Mutational analysis of an antibody Fv modelled against a MarR family regulator

The binder covered a surface made of three segments of the target, a DNA-binding transcriptional regulator of the MarR family from Rhodanobacteraceae. These were a helix end leading into a glycine-rich loop, a second, longer loop, and a helix bearing two glutamates. Nothing was measured in the laboratory: all structures were computed, and each effect was judged from the predicted interface.

Target sequence: MKHLSPTEASRIMFALLQKVRTSTGGGGQLSLAATATLFAAMKNPGELQFDLVKEVGGVTAAAISRQIDVLDGNTKTKAGESIPRLLQRNRANTSRVNNQIDLTPEGEAFAKEFAEYMNTLLERATR

Starting Fv: VH: EVQLVESGGGLIQPGGSLRLSCAASGFSFSQFYMSWVRQAPGKGLEWVSVIYISGSTYYADSVKGRFTISRDNSKNTLYLQMSSLRAEDTAVYYCARILLLRLDYWGQGTMVTVSS VL: DIQMTQSPFTLSASVGDRVTITCRASQSIEGALNWYQQKPGKAPKLLIYAATSLKSGVPSRFSGSESGTDFTLTISSLQPEDFATYYCQQMRSTPYTFGQGTKVEIK

Structure prediction before any mutation:
Amino acid sequence: MKHLSPTEASRIMFALLQKVRTSTGGGGQLSLAATATLFAAMKNPGELQFDLVKEVGGVTAAAISRQIDVLDGNTKTKAGESIPRLLQRNRANTSRVNNQIDLTPEGEAFAKEFAEYMNTLLERATR
Amino acid sequence: EVQLVESGGGLIQPGGSLRLSCAASGFSFSQFYMSWVRQAPGKGLEWVSVIYISGSTYYADSVKGRFTISRDNSKNTLYLQMSSLRAEDTAVYYCARILLLRLDYWGQGTMVTVSS
Amino acid sequence: DIQMTQSPFTLSASVGDRVTITCRASQSIEGALNWYQQKPGKAPKLLIYAATSLKSGVPSRFSGSESGTDFTLTISSLQPEDFATYYCQQMRSTPYTFGQGTKVEIK
């Protein structure tokens, strides 16, 4: 198993952050907190919101709820800038405290494209 | 298989009105932003309008106040209501799906001709 | 509004040539740049999104690059089916403006 150098790891992380930026309409519209919330939801699709709050850590439930609103496509940005709708809430059969956080079709497409890109970067770096 | 089929184009006099339709199939229509793009004969592409899942709409300045984009999710159909038509609105009108800030599928287009 | 300036308007080339088309945004678009190919009488097709990412099924001879507000589409070895008109488009903010197009013609 070959370990990455700090420079190699930084190049890969930079490329992945650029992928997030370009896929979501620019990093200026998607905060670090929203990005962390997105990836927490992506690694466990269908997870309850309270469990997502525990996983992100160091943030309030209200802050996580606001990040989900951004990612749910219900928050407008200035000048018609809109983040693609990546997450959705599901309350079909539980109380409002049992919100299930699912990926949308665009969220699923992003997760797939991100994984494919990461695999490409890792293969080039590790041969 | 994603399909987008435009209809409702034709010949109309200046000042007239026309409604274009775009029938969508092969995907969860209500989950996607949708756009209209037009192309005058022999010219380049011009973005016309977008409708978001929230219902928010945006327009090119050239059509603002005259065109209205709308959708009916129960019929999987996108609409463009055009009024106060001008000769410069003569174009092929394309319907397109937005996926992650790109127009990944386009219809075949429907021709609108505005002429005396 | 963000203007997209595309050049050249017309390009004559032979099969096998390396072709480069440029597109400049009037302000930062944070990589939200798409390239489309259009053949006569047909709808445009997406080739490249996010400035550098190839759509699935697009031949690897197509590539995109980004440097600040300058973007390029490169065809490394032009094939007969690549004679078409190419458009860039930004989707950073509405209006989602297109470049004027570049017609690639047989020399």

Numbering is sequential along each chain and follows no antibody scheme. Binder residues are marked heavy or light, and all others belong to the target.

In the starting model, heavy Leu100 of CDR-H3 lay among Pro84, Glu106, Ala109 and Phe110, and heavy Arg102 formed a salt bridge with Glu113. CDR-H1, CDR-H2 and CDR-L3 met the long loop between Gly80 and Arg85, while CDR-L1 reached Arg21 and Gly26. This design was the first running best.

Variant 1. As a variant of the running best, heavy R102T + light T94E + light Y96W was predicted to be a much weaker binder. No reliable complex emerged, so only the earlier contacts could be examined. Threonine at heavy 102 lacked the charge and reach for the salt bridge with Glu113. In CDR-L3, light Thr94 had rested against Gly80, which light Tyr96 had only grazed, and a glutamate there might have been repelled by nearby Glu81. The three effects could not be separated.

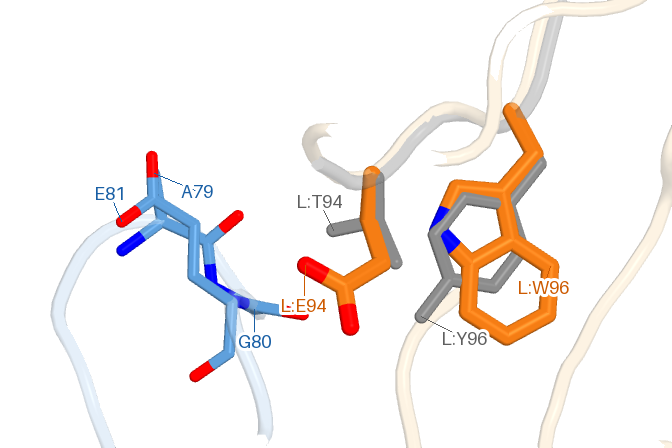
Light T94E + Y96W laid onto the earlier pose beside Ala79, Gly80 and Glu81, with old side chains gray, new ones orange and target residues blue. In every panel, a dashed line is a polar contact in that particular model; a bond that most other predictions lack is treated as absent in the text.

Variant 2. In the heavy S56Y + heavy L100I + light A50T variant, the predicted hold on the target was far weaker. The model could not place the binder with confidence. Heavy Ser56 and light Ala50 had been marginal, near Lys76 and Thr22 respectively, whereas heavy Leu100 had touched four residues and made a backbone hydrogen bond to Glu106. Isoleucine branches closer to the backbone and may have fitted that site poorly, although either enlarged peripheral side chain could also have interfered.

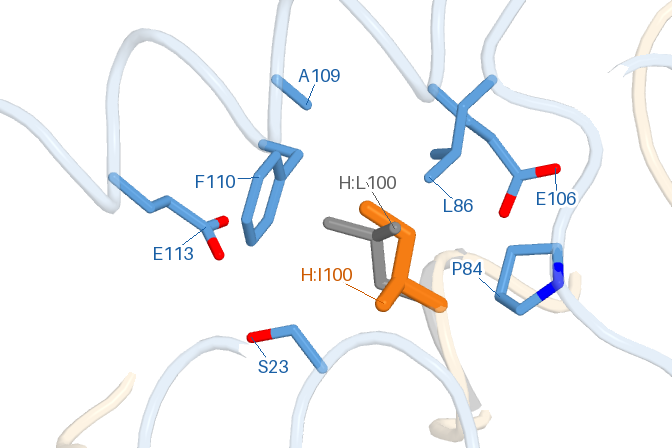
Heavy L100I laid onto the earlier pose among Pro84, Glu106, Ala109 and Phe110.

Variant 3. The expectation from modelling was that heavy R102Q + light G31H + light S93E greatly weakened binding. No dependable pose was found. Glutamine removed the positive charge that heavy Arg102 had offered Glu113, and light Glu93 put an acid where serine had lain against Glu81. Both plausibly worsened the charge match. Histidine also added bulk where light Gly31 had skirted Arg21 and Thr22.

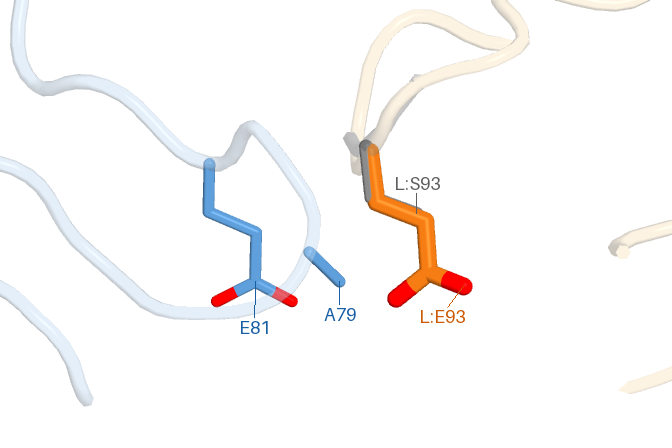
Light S93E laid onto the earlier pose near Ala79 and Glu81.

Variant 4. The heavy Y58D + heavy L100F + light A50M variant was predicted to leave the Fv far less able to bind. Its placement was too uncertain to yield contacts. Phenylalanine may have been too large for the space heavy Leu100 had filled. Heavy Asp58 replaced a ring lying against Gly80 with a negative charge, and light Met50 lengthened a side chain near Thr22. The starting design remained the running best.

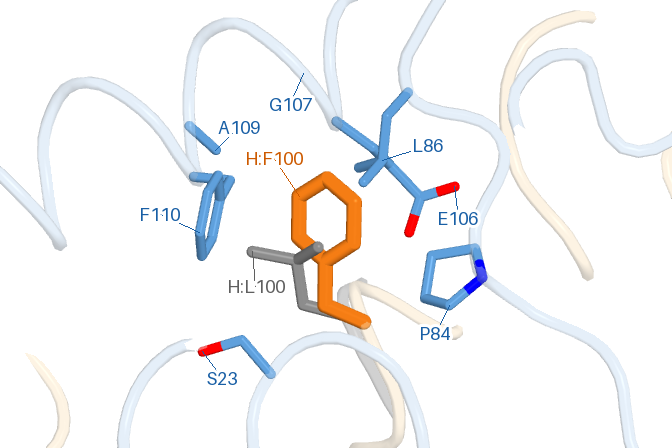
Heavy L100F laid onto the earlier pose among Ser23, Pro84, Glu106, Ala109 and Phe110.

Variant 5. In the heavy Y52E + heavy L101A + light E30V variant, predicted recognition of the target was improved over the running best. Heavy Tyr52 had only brushed Gly80 and Ser82, whereas glutamate hydrogen-bonded to Ser82. Heavy Ala101 gave up the leucine's contacts with Thr24 and Pro84, and heavy Tyr33 now lay against Ile83 and Pro84. Light Glu30 had touched Gly26 and made a backbone hydrogen bond to Arg21; valine rested against Arg21 and bonded through its backbone to Thr22. A closer fit to the long loop may have outweighed a new like-charge approach between light Arg92 and Arg21. All three mutations were carried forward.

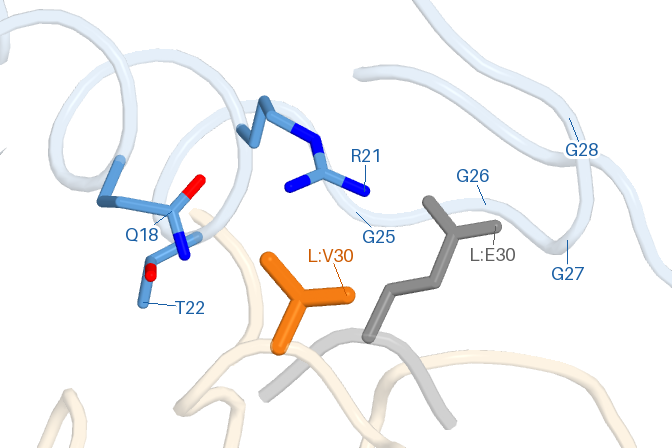
Light E30V beside Arg21, Thr22 and the loop from Gly25 to Gly28.

Variant 6. Heavy Y33G + heavy I98T + light G31R left the modelled hold on the target looser, and the Fv adopted a different pose. Heavy Tyr33 had contacted Ile83 and Pro84 and hydrogen-bonded to the Ile83 backbone, but glycine made no stable contact. Heavy 98 stayed marginal, moving from Glu106 to Glu113. Light Arg31, replacing a glycine near Thr22, touched Pro105 and formed a salt bridge with Glu106, though close to the like-charged Arg85. That bridge apparently did not compensate for the original arrangement.

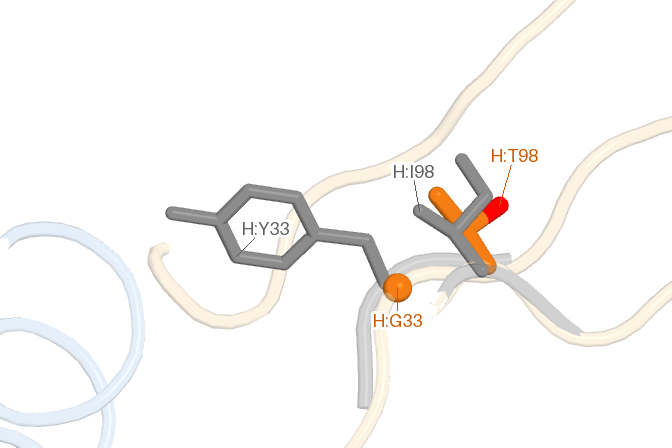
Heavy Y33G + I98T with the old binder laid onto the new pose, where no target residue was close enough to be drawn.

Variant 7. As a variant of the running best, heavy Y33R was predicted to be a stronger binder. This CDR-H1 arginine gave up the tyrosine's contacts with Ile83 but stayed against Pro84, hydrogen-bonded to Ser82 and formed a salt bridge with Glu106. Heavy Glu52 also settled against Ser82, and light Tyr96 gained a hydrogen bond to it. A long, positive side chain seemed well suited to engaging the loop and the acidic helix together. The mutation was carried forward.

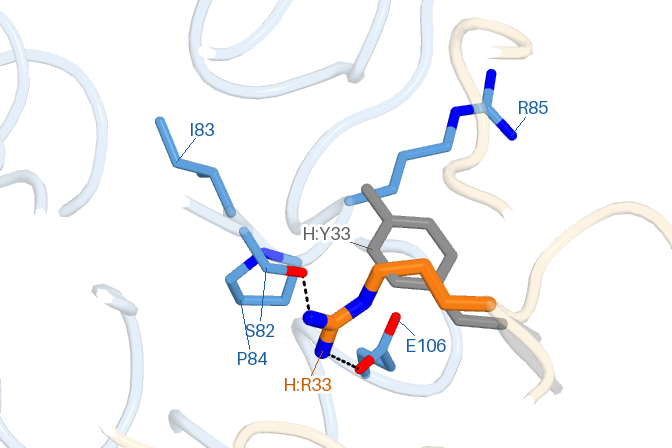
Heavy Y33R with Ser82, Ile83, Pro84 and Glu106.

Variant 8. In the heavy Q31S + heavy I53N + light V30Y variant, the computed hold on the target was weaker. Heavy Ser31 and heavy Asn53 kept their predecessors' contacts with Pro105 and Arg85, respectively. Light Tyr30 still met Arg21 but lacked the valine's backbone hydrogen bond to Thr22. Light Tyr96 lost its bond to Ser82, while light Arg92 moved away from Arg21. The larger ring may have displaced the light chain, but this was not tested alone.

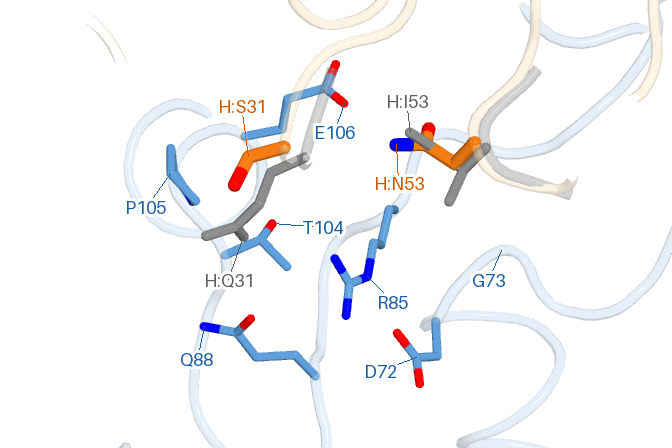
Heavy Q31S + I53N near Gly73, Arg85 and Pro105.

Variant 9. The prediction was that heavy R33I weakened binding. Isoleucine only skimmed Ser82, Ile83 and Pro84, and could replace neither the arginine's hydrogen bond to Ser82 nor its salt bridge with Glu106. Heavy Glu52 also lost close contact with Ser82, as did heavy Leu100 with Glu106. This single change supported the inference that the position needed reach and charge more than hydrophobic bulk.

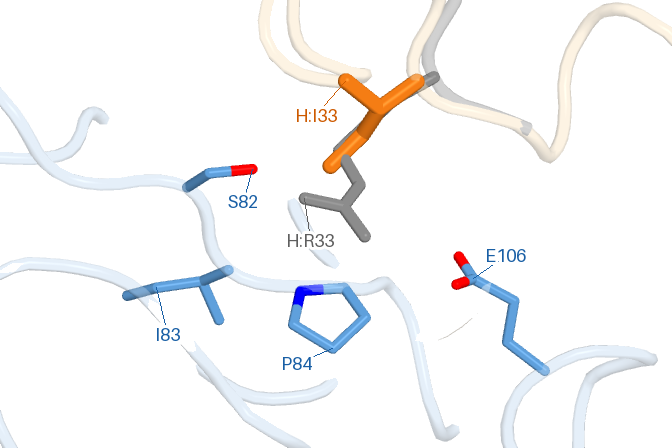
Heavy R33I with Ser82, Ile83, Pro84 and Glu106.

Variant 10. The heavy Y58T variant was expected to leave the Fv about as able to bind the target. In the running best, this CDR-H2 tyrosine hydrogen-bonded to Thr77 and the Lys78 backbone and lay against Ala79, whereas threonine scarcely reached Gly80. Light Arg92, Thr94 and Tyr96 also lost hydrogen bonds to Gly26, Gly80 and Ser82, respectively. The contacts did not explain why so little changed, although bonds to an exposed loop may be worth little. The mutation was not retained.

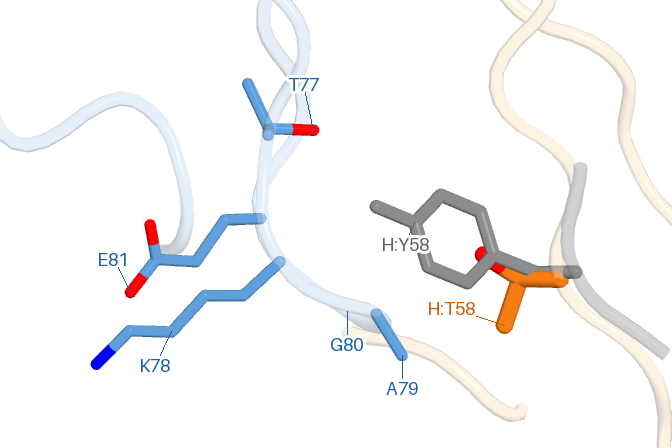
Heavy Y58T beside the loop from Thr77 to Glu81.

Variant 11. In the heavy R33Y + heavy L99F + light Y49V variant, modelled recognition was far poorer than in the running best. The pose shifted, and the restored heavy Tyr33 met Glu113 and Glu116 instead of Ser82, Pro84 and Glu106. Heavy 99 moved from Glu106 to Ser23, and the framework position light 49 from Glu113 to Glu106. Heavy Gln31 and Phe32 left Pro105, and heavy Ile53 left Arg85. Since tyrosine at heavy 33 had earlier supported the original pose, the other mutations probably contributed to the shift.

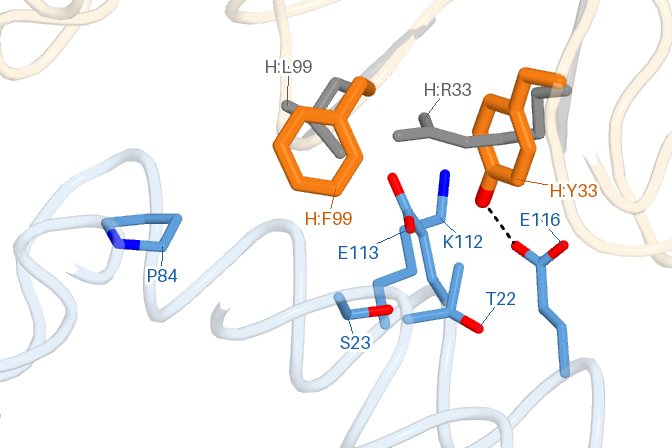
Heavy R33Y + L99F with the old binder laid onto the new pose, near Ser23, Pro84, Glu113 and Glu116.

Variant 12. Heavy I53N + heavy Y58N + light Y96W left the predicted hold on the target tighter. Heavy Asn53 stayed against Arg85, while heavy Asn58 gave up the tyrosine's contacts from Thr77 to Ala79 and only grazed Gly80. Light Trp96 lay against Ser82 in place of the tyrosine's hydrogen bond, and light Arg92 lost a bond to the Gly26 backbone. The broader ring may have fitted the loop better, but the contacts did not clearly explain the gain. All three mutations were carried forward, although two had appeared in variants predicted to be weaker (1 and 8), showing that a combination's outcome need not apply to each member.

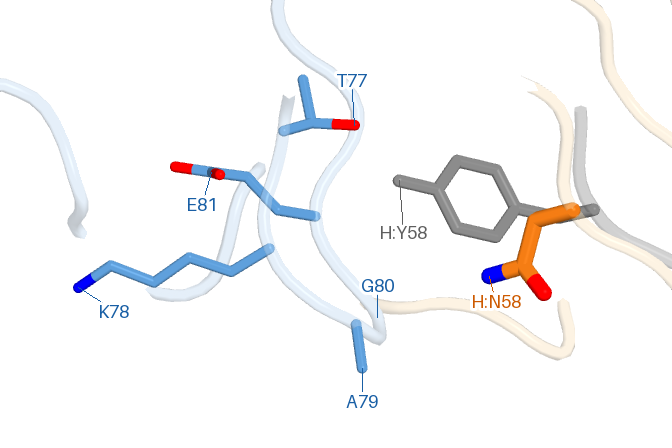
Heavy Y58N beside the loop from Thr77 to Glu81.

Variant 13. As a variant of the running best, heavy R33A + heavy A101S + light R92K was computed to be a weaker binder. Alanine lost all the contacts of heavy Arg33, including the Glu106 salt bridge, which by analogy with variant 9 probably mattered. Heavy Ser101 remained marginal near Thr22 and Ser23. Light Lys92 kept contact with Gly27 but lacked the hydrogen bonds that arginine had made in the running best to the Arg21 and Gly26 backbones. Heavy Ser56 gained contact with Ala79, while heavy Asn53 left Arg85.

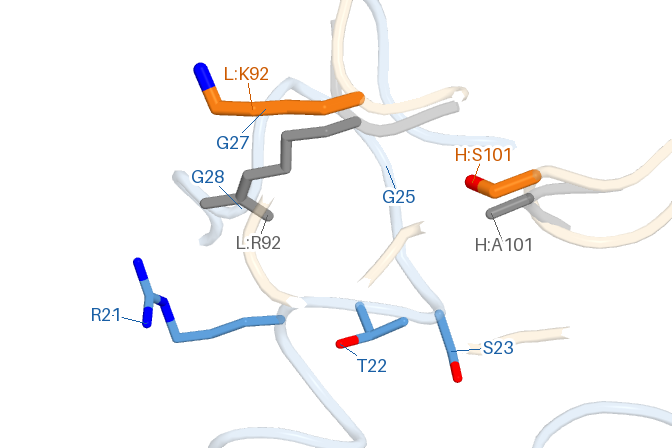
Light R92K + heavy A101S near Arg21, Thr22, Ser23 and Gly27.

Variant 14. In the heavy A101N variant, the predicted hold on the target was essentially unchanged. Alanine had only brushed Thr22 and Ser23, whereas asparagine hydrogen-bonded to the Thr22 backbone. The new bond may merely have repaid the cost of taking a polar group out of water. Alanine was retained.

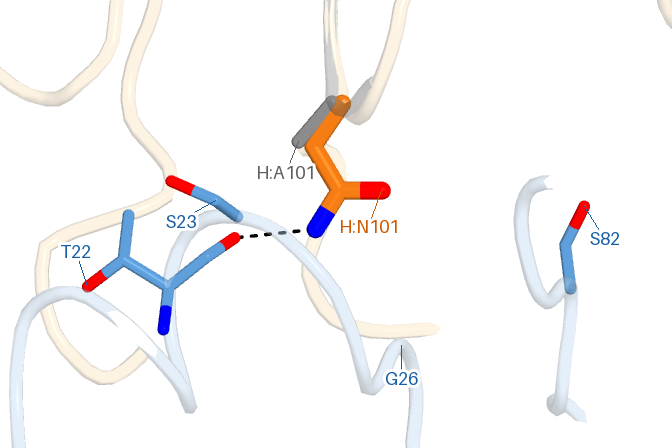
Heavy A101N near Thr22, Ser23, Gly26 and Ser82.

Variant 15. Modelling indicated that heavy S54L + heavy L100V + light V30P greatly weakened binding. Heavy Val100 kept the leucine's contact and backbone bond with Glu106 but no longer reached Ser23, Pro84, Ala109 or Phe110, suggesting that it was too short, although heavy Leu99 gained contact with Ala109. Heavy Leu54 lost the serine's backbone hydrogen bond with Gly73. Light Pro30, which has no backbone amide hydrogen, lost the valine's bond to Thr22 and its contact with Arg21, and light Arg92 lost its bond to Arg21. Any of the three mutations could have contributed.

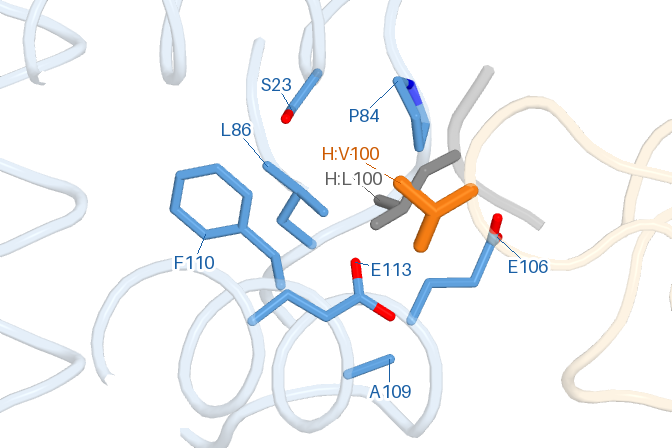
Heavy L100V among Ser23, Pro84, Glu106, Ala109 and Phe110.

The best design overall was variant 12, which carried heavy Y33R + Y52E + I53N + Y58N + L101A and light E30V + Y96W. Its interface was modelled with confidence, and it was predicted to bind far better than the starting Fv.

Final Fv: VH: EVQLVESGGGLIQPGGSLRLSCAASGFSFSQFRMSWVRQAPGKGLEWVSVIENSGSTNYADSVKGRFTISRDNSKNTLYLQMSSLRAEDTAVYYCARILLARLDYWGQGTMVTVSS VL: DIQMTQSPFTLSASVGDRVTITCRASQSIVGALNWYQQKPGKAPKLLIYAATSLKSGVPSRFSGSESGTDFTLTISSLQPEDFATYYCQQMRSTPWTFGQGTKVEIK

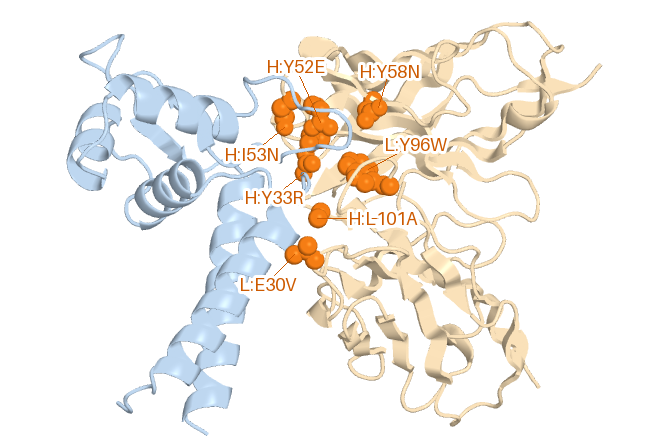
The whole final complex, with the target pale blue, the binder pale orange and side chains that differ from the start as orange spheres.

The predictions favored a binder that engaged the Ser82 to Arg85 stretch and the acidic helix together. The clearest preference was for arginine at heavy 33, linking Ser82, Pro84 and Glu106; it outperformed both tyrosine and isoleucine in single changes. Leucine at heavy 100 appeared to suit the site formed by Pro84, Ala109 and Phe110, and arginine at heavy 102 supplied a positive partner for Glu113. Every variant altering either was predicted to be far weaker, though always with other mutations present.

On similarly combined evidence, the predictions favored a hydrogen-bond acceptor at heavy 52 and a broad aromatic ring at light 96, both facing Ser82, and a compact valine at light 30 beside Arg21 and Thr22. Heavy 58 and heavy 101 tolerated small polar residues, and extra hydrogen bonds there brought no evident benefit. The changes to avoid appeared to be shortening heavy 33, reshaping heavy 100, neutralizing heavy 102 and, more tentatively, placing acids near Glu81 or tyrosine or proline at light 30.